# Designing a minibinder against a dinoflagellate protein tyrosine phosphatase

The target is a protein tyrosine phosphatase from Dinophyceae.

Target sequence: MINELGGLSQPSLKASDTDWAIYLLNLAESLAKDVNELPPQPAMVAPGLFLGGLPEAQDVAALDSRRVDCVLNLAPAECGASSSRGLPRHFSTKDIEAQDSLDYDLFGQDVANAFAFIERGLGEGRATLVHCFAGRNRSATICAAWMVQRTRMPLVEAVKLLAEKRGLVLQNQTFLEGLVAMARDEDLLVA

Starting binder: NRENEELVHEFQSAFYRVAKEIAREVRKALGPGAASRVSIALQDARLEIVRAMRREGEKAARR

Here is the predicted structure of the unmutated complex.
């Protein structure tokens, strides 16, 4: 069954997680804003939650101007451990070693561990930067999961917002399958 | 158009299954860093192939 949106056919709710992941992969690519159309980086993607890559994690002045003082690093192997990168002492940091690989299960424990850190920061009135190396797959997946599970945003809407705020994101199909499964369990694939 | 998008979908489904297995085997042989770099290259290639398939479909629709 074909359900068109901007030239893409949205799957039925009964379609497999793989079919939904393929749809969302194409949707994210089609909606990605050019770099000259993006807001200043890092951009807020949910209340108290910012998305970026290594350049954004290193830009202390930009983080301070946005009152971001919690940093979640999903790529310590590529970026270096946050504790060894010389961040000012007012920053709270957490490293979670995750790989941007098609055989990696981000939804094992990484989402839960990331959420605990973000929730602790929010409980203290602090905003968090979620970053990986490129700021497009690992970190964007954690942000999308948060938007669905914590802000109750439909996954399709979360994908659109992330593409608008960050550009090309969510191009790891394995992570997208995990997001689809999570959103389906929450009855939040679509509005 | 519809027939071409069905072909693109079939390609992406099959590609993903193979690419996931390749990433798994690369991790075993060369470690997690290599698996990540190969996964990124595979997804870049997938996107370029899909774009080419869509251009070919557009050419055919103009006939």
């Amino acid at each position: 069954m074909i359900n068109e949106l901007g030239g893409l056919s949205q799957p039925s709710l009964k379609a497999s997680d793989t079919d939904w992941a393929i749809y969302l992969l194409n949707l994210a690519e089609s909606l990605a804003k050019d770099v000259n159309e993006l807001p200043p980086q890092p951009a807020m993607v949910a209340p108290g939650l910012f998305l970026g890559g290594l350049p954004e994690a290193q830009d202390v002045a930009a983080l301070d101007s946005r009152r971001v003082d919690c940093v979640l690093n999903l790529a310590p192997a590529e970026c270096g451990a946050s504790s060894s990168r010389g961040l000012p002492r007012h920053f709270s940091t957490k490293d979670i070693e995750a790989q941007d690989s098609l055989d990696y299960d981000l939804f094992g424990q990484d989402v839960a561990n990331a959420f605990a850190f973000i929730e602790r920061g929010l409980g203290e009135g602090r905003a968090t930067l979620v970053h990986c190396f490129a700021g497009r797959n690992r970190s964007a997946t954690i942000c999308a999961a948060w938007m669905v599970q914590r802000t109750r945003m439909p996954l399709v809407e979360a994908v659109k917002l992330l593409a608008e705020k960050r550009g090309l994101v969510l191009q790891n199909q394995t992570f997208l399958e995990g997001l689809v499964a999570m959103a389906r369990d929450e009855d939040l694939l679509v509005a | 158009n519809r027939e071409n998008e069905e072909l693109v979908h079939e390609f992406q489904s099959a590609f993903y299954r193979v690419a996931k297995e390749i990433a798994r085997e690369v991790r075993k042989a060369l470690g997690p860093g290599a698996a990540s770099r190969v996964s990124i290259a595979l997804q870049d290639a997938r996107l370029e192939i899909v774009r080419a398939m869509r251009r070919e479909g557009e050419k055919a629709a103009r006939r």

All structures and binding effects here are computed rather than measured, so experiments might disagree.

## Around the target's Asp19 and Asp100

What happens when the binder takes His9 to Arg, Ala35 to Leu and Arg54 to Val together?

Prediction: affinity decreases sharply. His9 hydrogen-bonds to target Asp19 and rests against Ile22, whereas Arg9 reaches the backbone of target Ser9. Leu35 and Val54 find new contacts, but the binder shifts and its Tyr16 loses target Glu177. No single edit can be blamed, and the starting design remains the incumbent.

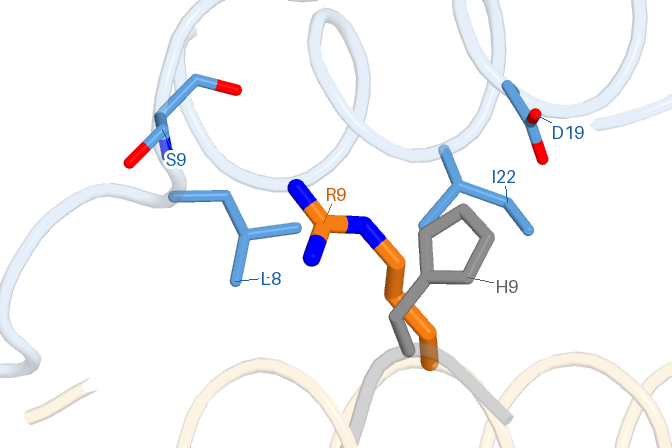
His9 to Arg near target Ser9, Asp19 and Ile22, with the old side chain gray, the new one orange and target residues blue. Throughout, dashed lines are the polar contacts of just the one model drawn; some don't hold up in repeat predictions, and the text doesn't count them.

What about Ser36 to Gln, in the binder's second helix?

Prediction: affinity increases. Serine hydrogen-bonds only to the backbone of target Asp100. Glutamine keeps that bond, lies against Gln99 and Asp100, and adds hydrogen bonds to Glu78 and Arg138. Its amide both donates and accepts, which probably suits these oppositely charged partners. This mutant becomes the incumbent.

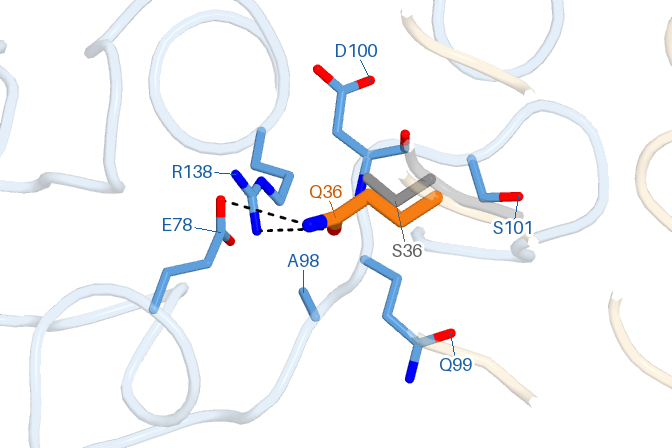
Ser36 to Gln, with target Glu78, Gln99, Asp100 and Arg138.

How does His9 to Glu fare in the binder's first helix?

Prediction: affinity decreases. Glutamate gives up histidine's contacts with target Asp19 and Ile22 and finds no lasting replacement, plausibly because Asp19 repels it. The incumbent keeps His9.

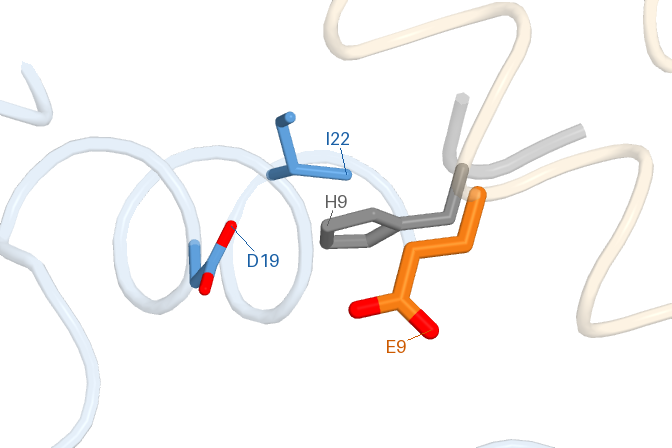
His9 to Glu, with target Asp19 and Ile22.

And one turn along the binder, Ser13 to Glu?

Prediction: affinity increases, making this the incumbent. Serine only grazes target Thr18 and Ile22, and glutamate brings a like charge near Asp19, so the local contacts do not explain the gain. Elsewhere, binder Gln43 gains a hydrogen bond to target Asp100, while binder Ser39 loses one to target Ser101.

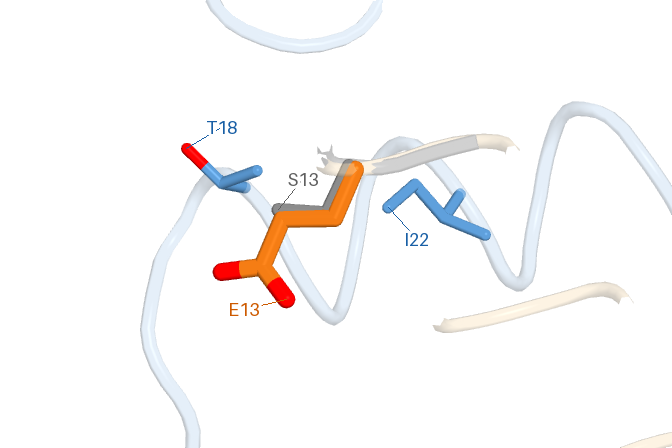
Ser13 to Glu, with target Thr18 and Ile22.

## The target helix bearing Leu25 and Glu29

What does Arg54 to Ala do, late in the binder's second helix?

Prediction: affinity decreases. In the incumbent, arginine hydrogen-bonds to target Asn26 and forms a salt bridge with Glu29. Short, uncharged alanine does neither, which likely explains the drop. Arg54 stays.

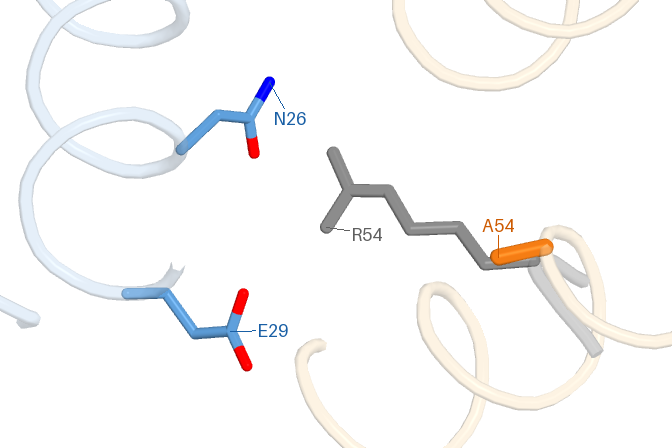
Arg54 to Ala, with target Asn26 and Glu29.

Suppose the binder combines Glu13 to Arg, Tyr16 to Phe and Val50 to Ala?

Prediction: affinity increases, and the incumbent takes all three edits. Arg13 replaces the like-charge pairing with a salt bridge to target Asp19 and leans on Ile22. Phe16 gives up tyrosine's hydrogen bonds to target Thr174 and Glu177, keeps Leu102 and Gln173, and adds Leu25. Binder position 50 has no stable contact either way. Better charge matching and nonpolar packing may both help, but their shares cannot be separated.

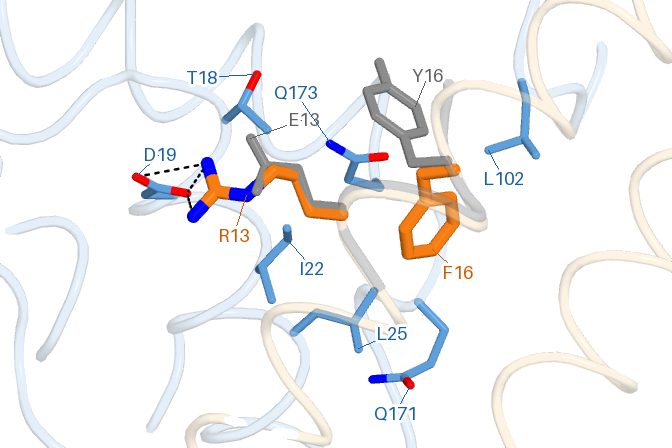
Tyr16 to Phe and Glu13 to Arg, with target Asp19, Ile22, Leu25, Leu102 and Gln173.

What follows from Leu47 to Pro, within the binder's second helix?

Prediction: the mutant has decreased affinity and is set aside. Leucine lies against target Glu29, which proline scarcely reaches. Proline also lacks the backbone NH that a helix uses for hydrogen bonding, so distortion may contribute.

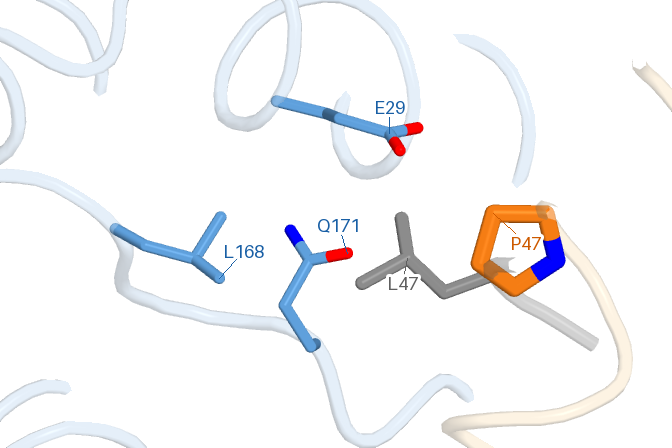
Leu47 to Pro, with target Glu29, Leu168 and Gln171.

How about Phe16 to Leu on the binder?

Prediction: affinity decreases. The ring spans target Leu25, Leu102 and Gln173, while leucine retains only Gln173. Being hydrophobic is apparently not enough without the ring's breadth. The incumbent keeps Phe16.

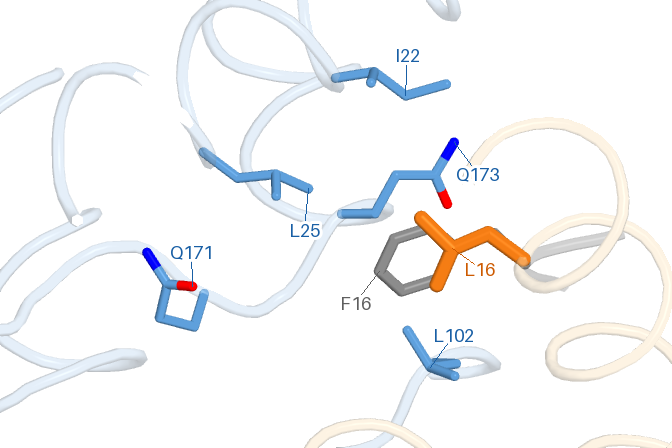
Phe16 to Leu, with target Leu25, Leu102 and Gln173.

## The target's Asp100 loop and the stretch from Gln171 to Glu177

Where does Gln36 to Met leave the binder?

Prediction: affinity decreases, so Gln36 stays. Methionine fits against target Glu78, Gln99 and Asp100, but loses glutamine's hydrogen bonds to Glu78, Arg138 and the Asp100 backbone. Filling the space seems to matter less than satisfying these polar groups.

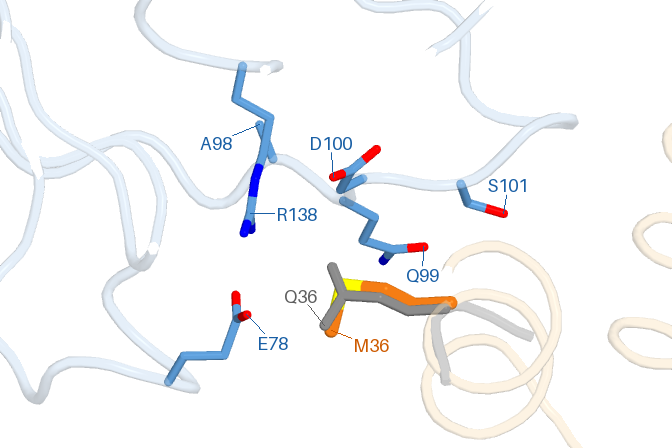
Gln36 to Met, with target Glu78, Gln99, Asp100 and Arg138.

What comes of the binder edit Arg46 to Ile?

Prediction: there is a large decrease in affinity. Arginine lies along target Leu25 and hydrogen-bonds to Gln171. Isoleucine lacks both its reach and its polar tip, but the mutant cannot be placed reliably on the target, so that explanation is tentative. The incumbent stands.

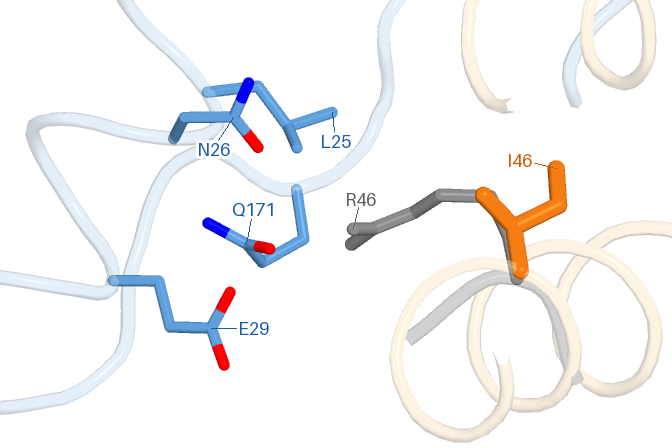
Arg46 to Ile, with the mutant laid onto the earlier design's pose beside target Leu25 and Gln171.

And Ser39 to Met, where the binder meets the loop?

Prediction: affinity decreases steeply, and Ser39 stays. Serine sits against target Ser101 and hydrogen-bonds to the Leu102 backbone. Methionine touches both residues but loses the bond, and binder Arg27 loses its bond to target Gln99. A bulky nonpolar group may disturb this close approach.

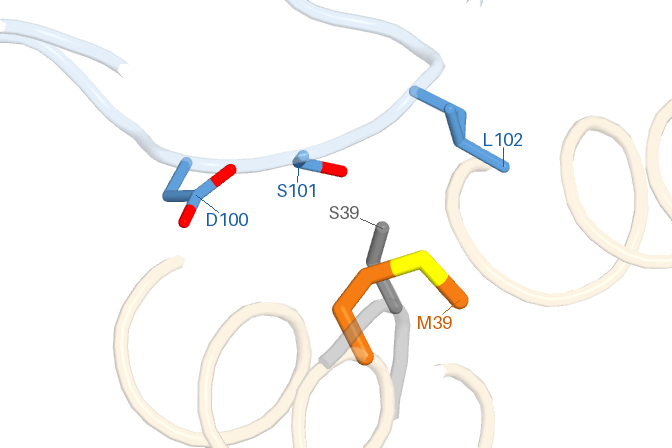
Ser39 to Met, with target Asp100, Ser101 and Leu102.

What if the binder receives Phe16 to Leu, Ala23 to Glu and Arg54 to Leu at once?

Prediction: affinity decreases greatly, and none of the edits is kept. Leu16 again misses target Leu25 and Leu102, and Leu54 forfeits target Asn26 and Glu29. Where Ala23 simply rests on target Asp103, Glu23 bonds to the loop's backbone but puts a negative charge beside that aspartate. Leu16 is unfavorable alone, so it probably contributes; the other edits are not isolated.

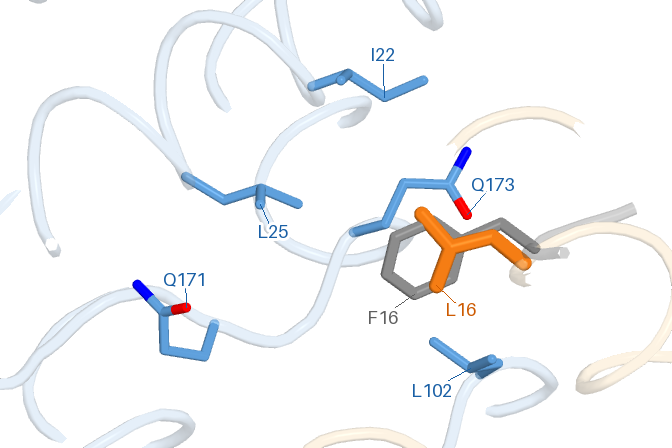
Phe16 to Leu, with target Leu25, Leu102 and Gln173.

How does the binder respond to Gln43 to Lys?

Prediction: affinity is essentially unchanged. Glutamine hydrogen-bonds to target Asp100 and Asn137. Lysine drops Asn137 but makes a salt bridge and a backbone hydrogen bond with Asp100, and both side chains touch Leu102 and Asn172. The exchange looks roughly even, and the incumbent retains Gln43.

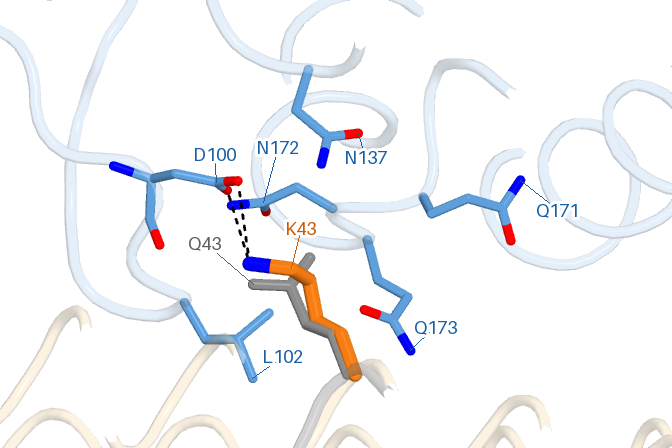
Gln43 to Lys, with target Asp100, Leu102, Asn137 and Asn172.

What is the effect of Gln36 to Lys on the binder?

Prediction: affinity decreases markedly. Lysine forms a salt bridge with target Glu78 but abandons Arg138, Gln99 and the Asp100 backbone. Binder Gln43 also loses its bonds to target Asp100 and Asn137. A positive group that only donates hydrogen bonds is probably a poor neighbor for Arg138. Gln36 remains.

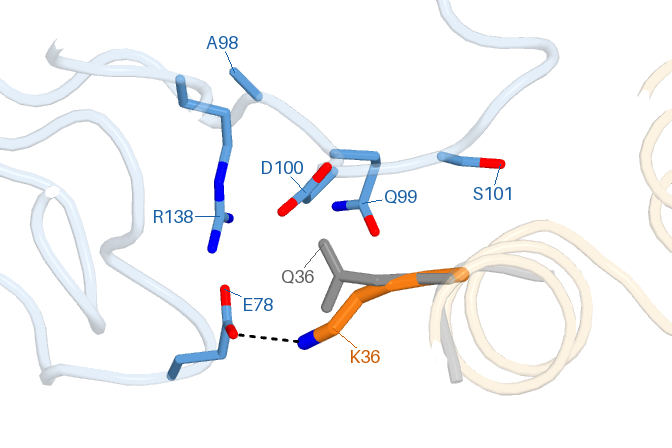
Gln36 to Lys, with target Glu78, Gln99, Asp100 and Arg138.

What does Lys20 to Glu bring, in the binder's first helix?

Prediction: a large decrease in affinity follows. Lysine forms a salt bridge with target Glu177, whereas glutamate has no stable partner. The binder shifts, and its Arg2 and Glu5 lose contacts near the target's N-terminus. Turning attraction into repulsion is the likely cause, and Lys20 stays.

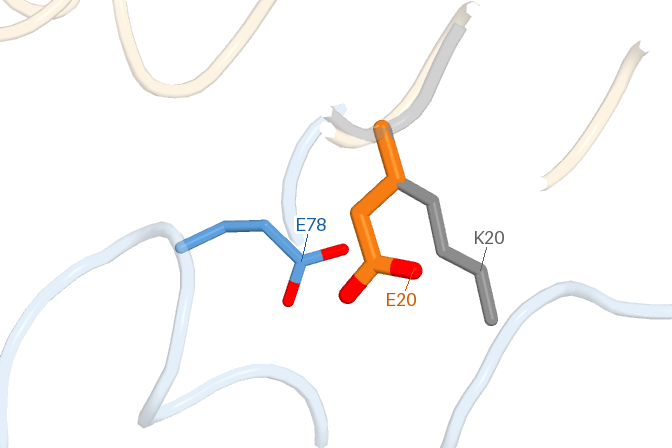
Lys20 to Glu, with the old binder laid onto the new pose and target Glu78 shown.

## What this target wants from a binder

The best design carries Ser13 to Arg, Tyr16 to Phe, Ser36 to Gln and Val50 to Ala. Its interface is confidently modelled, and its predicted affinity is far above that of the start.

Final binder: NRENEELVHEFQRAFFRVAKEIAREVRKALGPGAAQRVSIALQDARLEIARAMRREGEKAARR

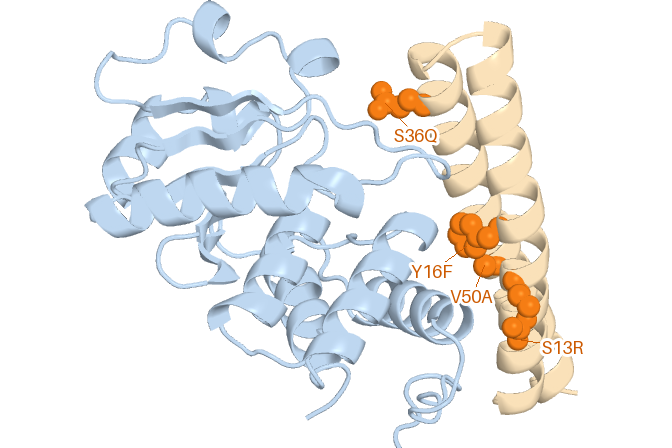
The final complex, with the target pale blue, the binder pale orange and side chains that differ from the start as orange spheres.

On the binder's first helix, the predictions favor His9 against target Asp19 and Ile22, an aromatic ring at position 16 across target Leu25 and Leu102, and positive Lys20 facing target Glu177. Arg13 pairs with target Asp19, but glutamate there also beats serine, so a need for positive charge is not established.

On the second helix, they favor the neutral amide of Gln36 between target Glu78 and Arg138, small polar Ser39 against the loop, and glutamine or lysine at 43 near target Asp100. Binder Arg46 reaches target Gln171, while Leu47 and Arg54 meet target Glu29.

The predictions argue against glutamate at binder positions 9 and 20, leucine at 16, lysine at 36, proline at 47, and nonpolar replacements for the hydrogen-bonding side chains at 36, 39, 46 and 54.